# Side-chain replacements in a minibinder for a PadR-family domain

The starting design was a helical minibinder of 69 residues, modelled with its first and third helices lying against the N-terminal domain of a PadR-family transcription regulator. All structures and changes in binding described here came from computation, and none was checked by experiment.

Target: MDTTQMLKGLLEGCILKIIQKKTVYGYEMITLLSTYGLNMVSEGSIYPILLKLQKQQLILGEMRPSSEGPKRKYYTLTPSGEAYLQQFEKQWTVISTGVNNIIEKENEG

Starting binder: GPEIDRRLLIKFLKLFAQAYEEAEDDESLAAGIRNLIQQVQRMHANGEMSEKAAKRLIRFFNYVLELLQ

Co-folded model of the target and the binder:
């Protein structure tokens, strides 16, 4: 199993979290994911996810001027998106704690 | 060859990303994607792209068109 397979269930949550922290557009999001060590994410995976989240009304995409004037599509969370993210963070905390405890069980020995 | 196919896949995914960022609505995005499909078909017809790479790109673009519906 490669890292990409493990990540598929988590990318939506990661993307929602980045959007919560900062209003961003798609190219910025790829760059930000890379700075967190998720550099296996590309245009072919991120934009279909953004479209899905928008169609599910978890995010809102709006065309806005950028610093040079060309419009870009920026994303913000909807109230449903905030609620979904909150549940994701709770679930991830439980799962990641359990997995880390199993992997690191020798630390208590 | 496989190296040329990989470079073309990356090229078209970057063109897709640009079309996505520039589109003001779903209709203009769909039009941009259909234009990309036509470009892939032309390159394949001209021998500039393998059938395997063309089919993969068209399958991906059709998937995105389905998401827009």

On the binder's first helix, F16, A17, Y20 and E21 gathered around the target's Y47, while L13 touched target G44 and K14 formed a salt bridge with target E43. From the third helix, F60, Y63, L67 and L68 covered the target's G44, P48 and L51. The second helix contributed a salt bridge from D26 to target K55.

Every replacement below was made in the binder, and each mutant was built on, and compared with, the best design so far.

## E21→Q

Binder E21 lay against target Y25 and Y47, and hydrogen-bonded to Y47 and the backbone of G26 and Y27. With glutamine there, the mutant was expected to be a weaker binder. It could not be placed reliably on the target. Glutamine has glutamate's length without its charge, so this site may prefer a carboxylate, a good acceptor for backbone NH groups.

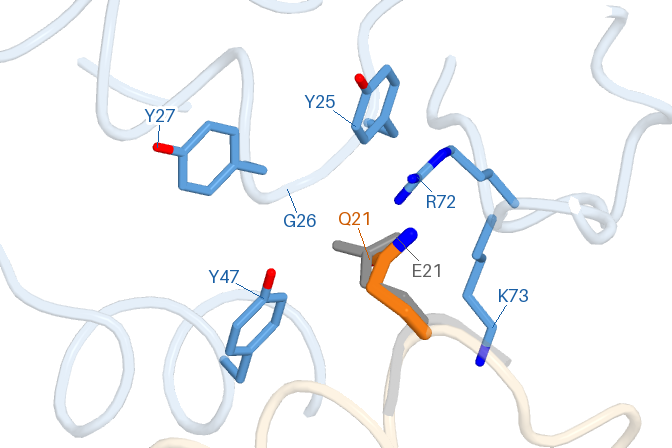
E21→Q beside target Y25, G26, Y27 and Y47, with the old side chain gray, the new one orange and target residues blue. These views use one predicted model apiece and draw its polar contacts as dashes; the text follows the consensus of the predictions, so the two can differ.

## E21→Q, E22→K and E24→W

Here the same glutamine came with replacements at E22, which grazed target M63, and loop residue E24, which grazed M63 and K71. The calculation disfavored the combination, and again the binder's position was uncertain. E21→Q alone had already been unfavorable, so little could be learned about the lysine or tryptophan.

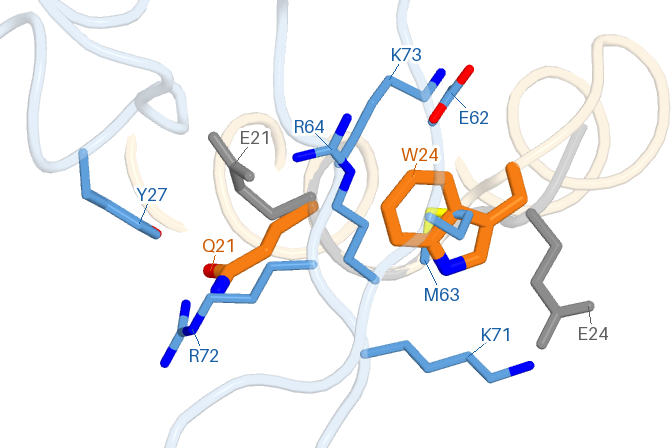
E21→Q and E24→W, overlaid on the earlier design's pose, near target Y27, M63, K71, R72 and K73.

## L9→T

L9, early in the first helix, had no lasting contact with the target. The threonine mutant was expected to bind more strongly and became the best design so far. Threonine made no regular contact either, so the contacts did not explain the gain.

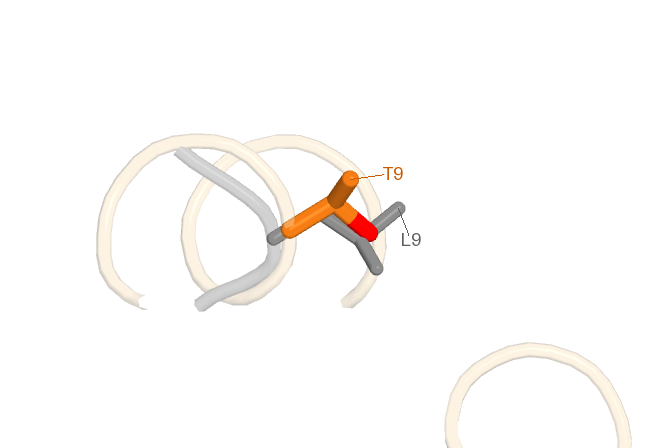
L9→T, with no target residue near enough to draw.

## F16→L

The ring of binder F16 rested against target Y47. Leucine in its place was heavily disfavored by the calculation, which gave no dependable arrangement for the complex. Leucine is hydrophobic too, but smaller and not flat. The ring's size and shape probably mattered, whether for meeting Y47 or for supporting the binder's own helices.

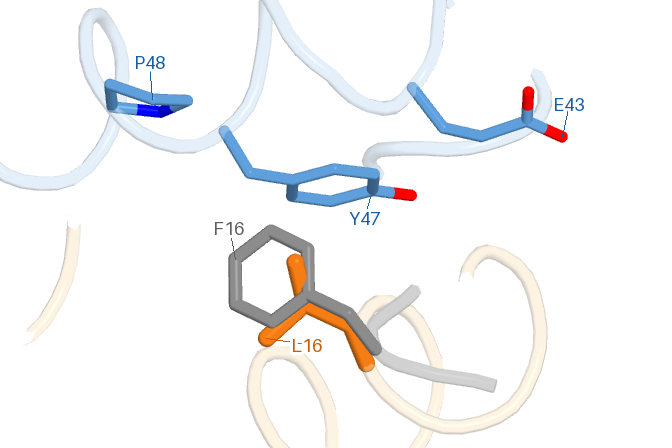
F16→L beside target E43, Y47 and P48.

## K14→Y

This replacement put tyrosine where lysine had paired with target E43. A weaker binder was expected, and how it would sit was unclear. Losing the charge pair may have contributed, though a bulky ring might also simply fit poorly there.

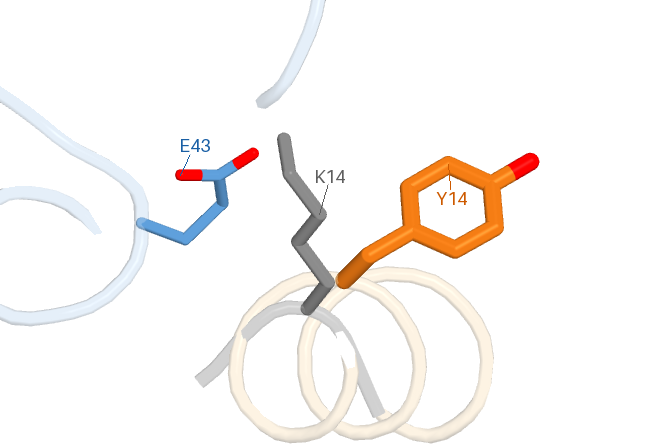
K14→Y beside target E43.

## E21→D

Aspartate shortened by one carbon the side chain that touched target Y27 and Y47 and hydrogen-bonded to Y47 and the G26–Y27 backbone. This mutant was expected to be a much stronger binder, and the replacement was carried forward.

D21 kept those hydrogen bonds, nestled against target Y25 and Y47, and made a backbone-to-backbone hydrogen bond with target K73. Elsewhere, binder L13 met target E43 and Y63 met P48, while A17 lost touch with Y27 and E43. The K14–E43 salt bridge also disappeared, so it was evidently dispensable in this design. A shorter, less flexible side chain plausibly held the same negative charge in place more easily.

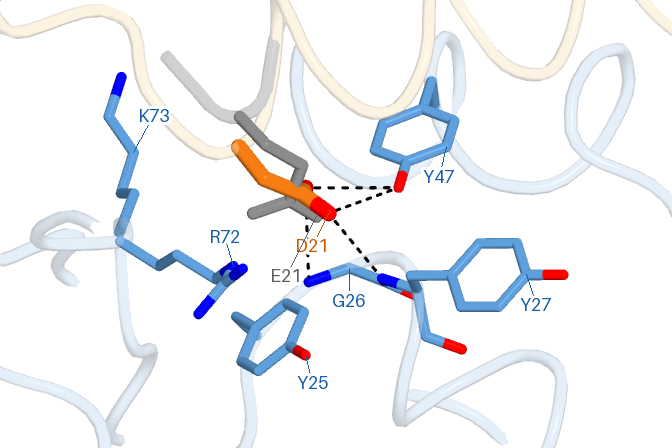
E21→D among target Y25, G26, Y27, Y47 and K73.

## I10→E, A17→S and Y20→M

Of these first-helix residues, A17 and Y20 both leaned on target Y47, while I10 had no regular partner on the target. The calculation favored the mutant, and all three replacements joined T9 and D21 in the best design so far.

E10 stayed off the target, S17 still touched Y47, and M20 reached both Y47 and L51. Flexible, nonpolar methionine may suit the surface between those two residues, but the gain could not be assigned to any one replacement.

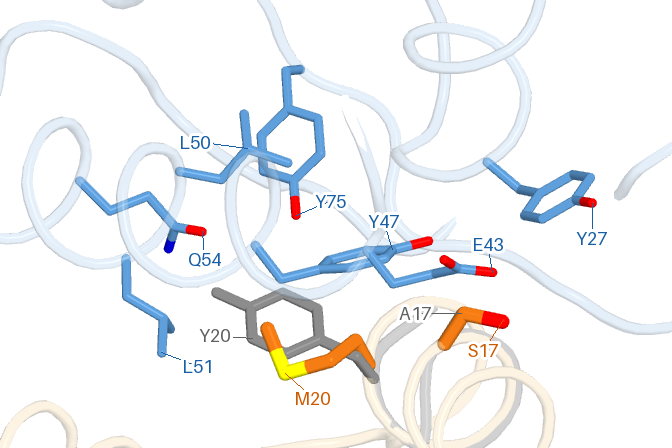
Y20→M and A17→S near target Y27, E43, Y47 and L51.

## K52→R

The binder's K52, on the third helix, did not engage the target. Arginine left predicted binding about the same and was not kept. It preserved the charge and also stayed clear of the interface, although binder K14 now touched target Y27.

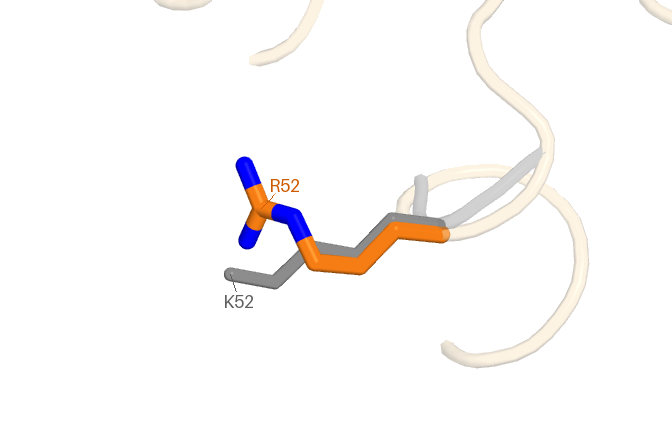
Binder K52→R, with no target residue within drawing range.

## L15→R, Q18→K and V64→I

L15 and Q18 on the first helix had no consistent target contacts, and V64 on the third only brushed target L51. The mutant was neither favored nor disfavored, so it was set aside. The new positive side chains found no partners, while I64 settled against target P48 and L51.

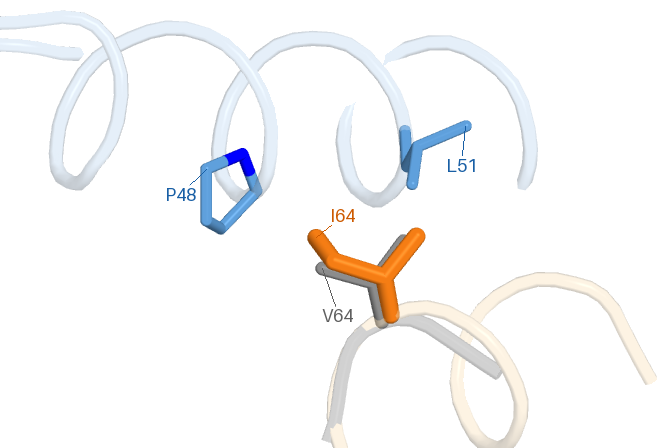
V64→I from the triple mutant, beside target P48 and L51.

## V64→I

This mutant changed only the valine at the edge of target L51. It was expected to bind about as well as the best design so far, which stayed in place. Isoleucine again reached P48 and L51, showing that extra contact need not improve a prediction. Neighboring binder residues may already have covered that patch adequately.

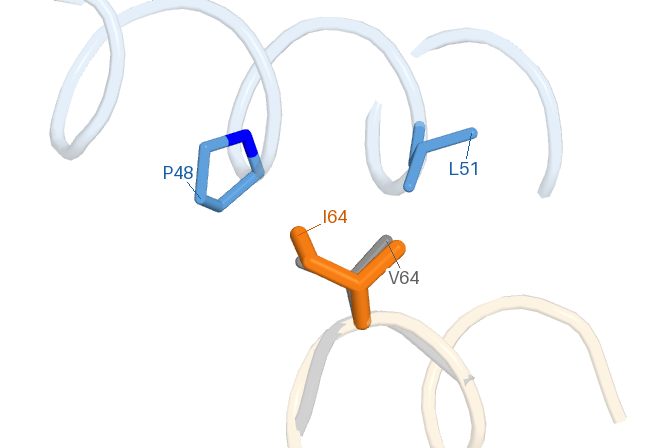
V64→I alone, beside target P48 and L51.

## L8→Q, L15→R and L29→A

These leucines, two on the first helix and one on the second, all lacked steady contact with the target. Replacing them made no real difference to the calculation, and the mutant was not adopted. The new residues stayed off the interface. Contacts did appear from binder K14, F16 and D21 to target Y27, E43 and R72, respectively, without a net benefit.

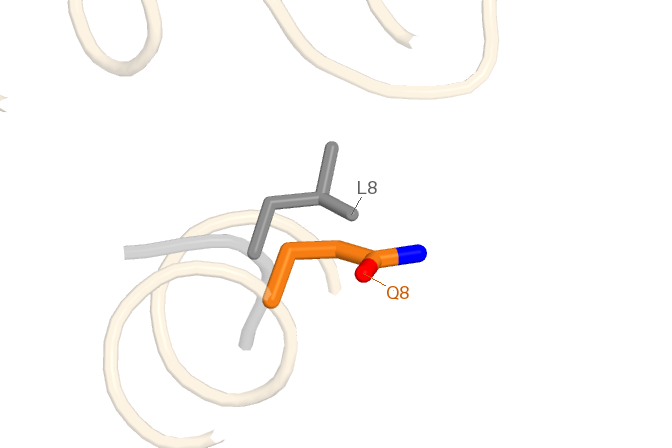
L8→Q, with no target residue close enough to show.

## P2→A

P2 sat at the start of the first helix, out of contact with the target. Expected binding was essentially unchanged with alanine, which likewise touched nothing on the target. Proline stayed.

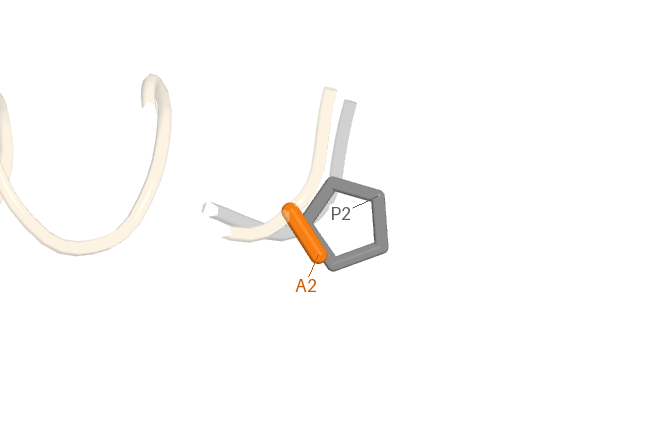
P2→A, with no nearby target residue to draw.

## K14→R, D21→E and E24→M

Binder K14 now only skimmed target Y27, and E24 skimmed M63 and K71. D21 held its hydrogen bonds to target G26, Y27, Y47 and K73. The mutant was expected to be a far weaker binder.

R14 made no lasting contact, and M24 lay against target M63. E21 retained all of aspartate's hydrogen bonds, including the backbone bond to K73, so the loss was not a matter of missing bonds. Given the earlier E21→D result, the longer side chain was the likeliest cause, though the other replacements may have contributed.

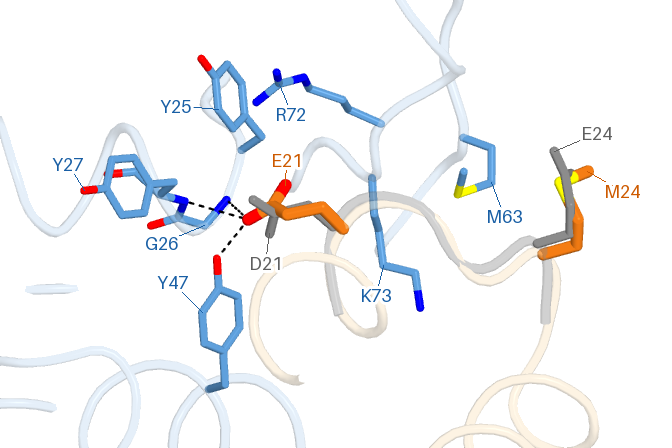
D21→E and E24→M near target Y25, G26, Y27, Y47, M63 and K73.

## A19→V

A19 lay among interface residues on the first helix but had no stable target contact itself. The calculation was indifferent to valine, which gained no contact despite its extra bulk. Alanine was retained.

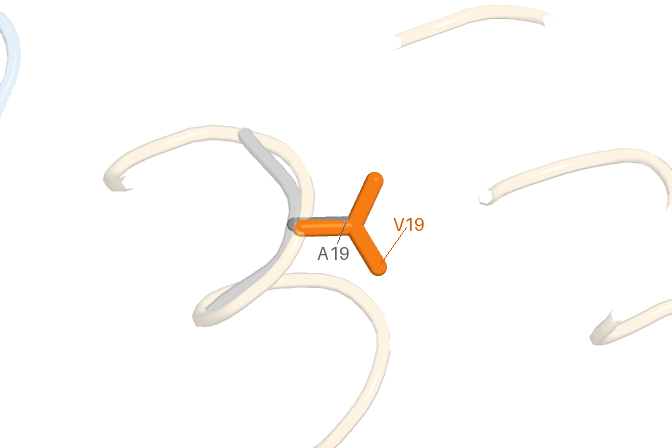
A19→V, with no target residue near enough to appear.

## E48→D

The binder's E48 occupied a loop that position left clear of the target. Shortening it gave a mutant expected to bind about equally well, and it was not taken further. Aspartate kept the charge and also made no regular contact.

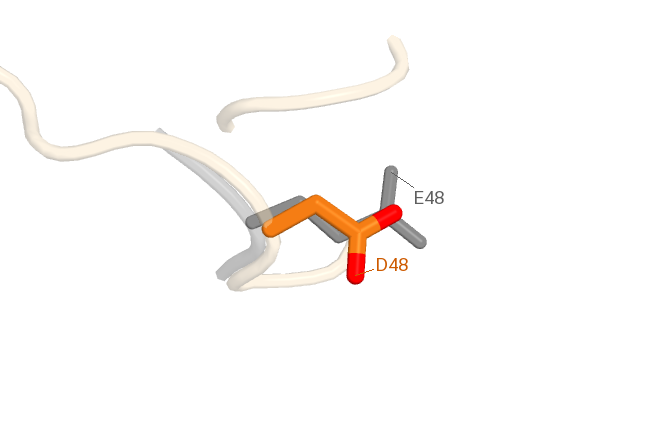
Binder E48→D, with no target residue in range.

## E22→D

In the best design so far, E22 rested on P70 in a target loop. Aspartate here was disfavored by the calculation. It lost P70 and made only glancing contact with target M63, K71 and R72. Glutamate's extra carbon probably supplied the reach to the proline, so the shortening that suited position 21 did not suit its neighbor.

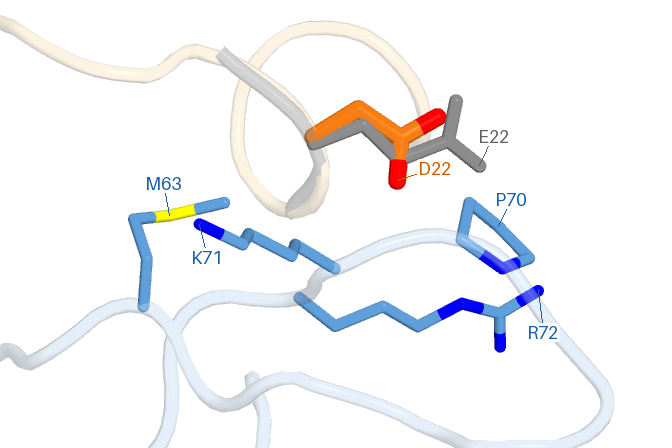
E22→D near target M63, P70, K71 and R72.

## E24→P

Loop residue E24 made only light contact with target M63 and K71. Proline neither raised nor lowered predicted binding appreciably, and was not kept. It still brushed M63, suggesting that this peripheral position needed neither charge nor length.

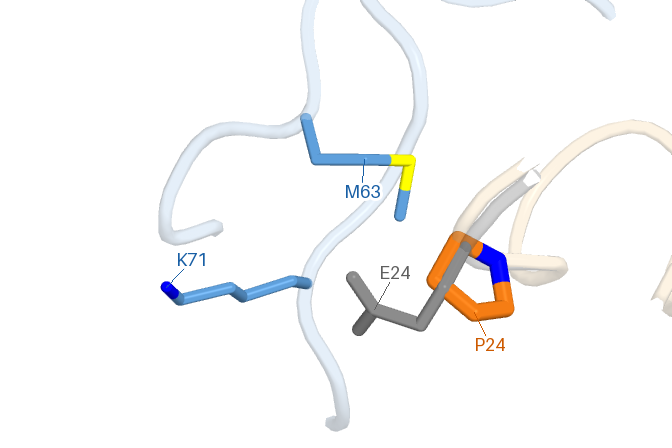
E24→P near target M63 and K71.

## Y63→S

On the third helix, Y63 lay against target P48 and hydrogen-bonded to target K52. The serine mutant was expected to be a weaker binder. S63 lost both interactions, and a new backbone hydrogen bond from binder L67 to target K55 did not make up the difference. Serine has a hydroxyl, but presumably lacked the reach and broad surface that tyrosine offered.

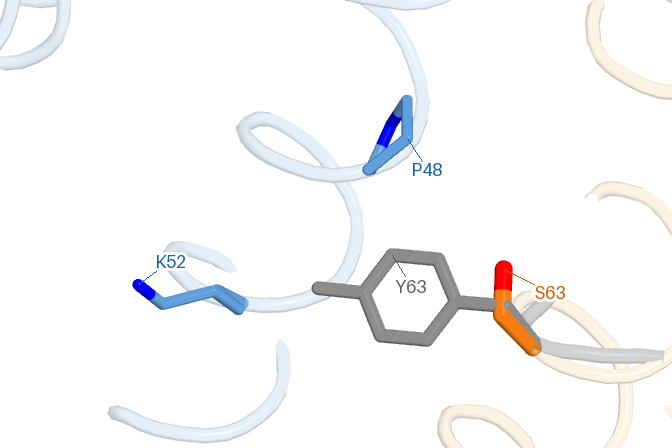
Y63→S beside target P48 and K52.

## S17→A

This replacement restored the original alanine where serine touched target Y47. The calculation showed no clear preference, so serine remained. A17 contacted target Y27, E43 and Y47, while binder D21 lost its hydrogen bond to the G26 backbone. The earlier three-replacement gain therefore probably came from I10→E, Y20→M or both, which were never tested separately.

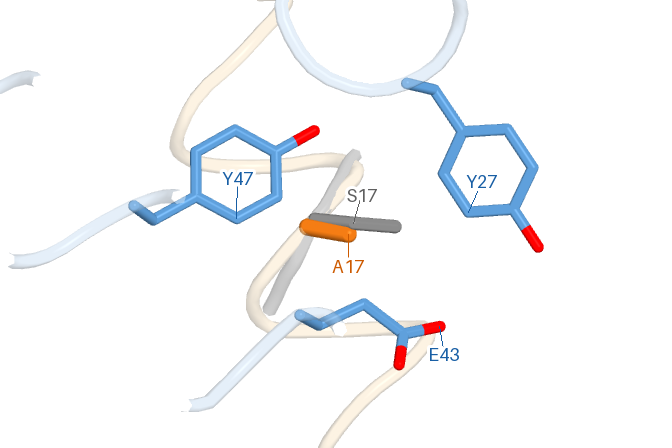
S17→A beside target Y27, E43 and Y47.

## The final design

The best design overall carried L9→T, I10→E, A17→S, Y20→M and E21→D. It was expected to be a much stronger binder than the starting design, and its interface was modelled with confidence.

Final binder: GPEIDRRLTEKFLKLFSQAMDEAEDDESLAAGIRNLIQQVQRMHANGEMSEKAAKRLIRFFNYVLELLQ

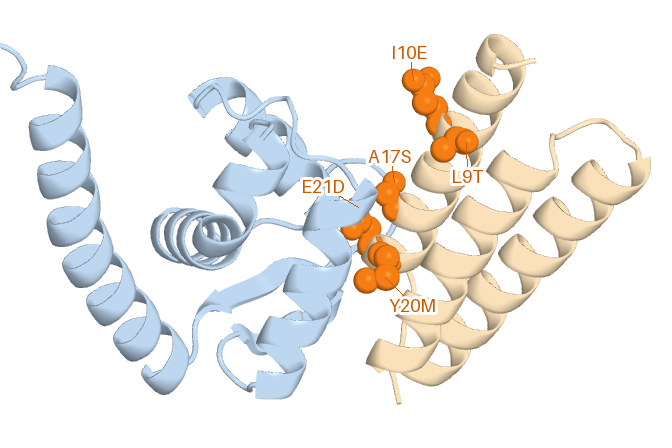
The final complex, with the target pale blue, the binder pale orange and side chains that differ from the start shown as orange spheres.

## What this target wants from a binder

The predictions favored a first helix built around target Y47. The clearest preference was for aspartate at binder position 21, hydrogen-bonded to Y47 and the G26–Y27 backbone. Phenylalanine was favored over leucine at 16, and either small residue, alanine or serine, served at 17. Methionine at 20 spanned Y47 and L51, though its own contribution was not isolated. At 22, glutamate was preferred, probably for its reach to target P70.

The third helix supplied large, mostly nonpolar side chains, with F60, Y63, L67 and L68 covering the target's G44, P48 and L51, and binder Q69 adding a backbone hydrogen bond to target K55. Of these residues only Y63 was varied, and the calculation preferred its ring, which also presented a hydroxyl to target K52.

The predictions argued against lengthening or neutralizing the acid at 21, shrinking the side chains at 16, 22 or 63, and placing tyrosine at 14. Extra bulk at 64 brought no predicted benefit, and neither did most replacements away from the interface, with threonine at 9 an unexplained exception.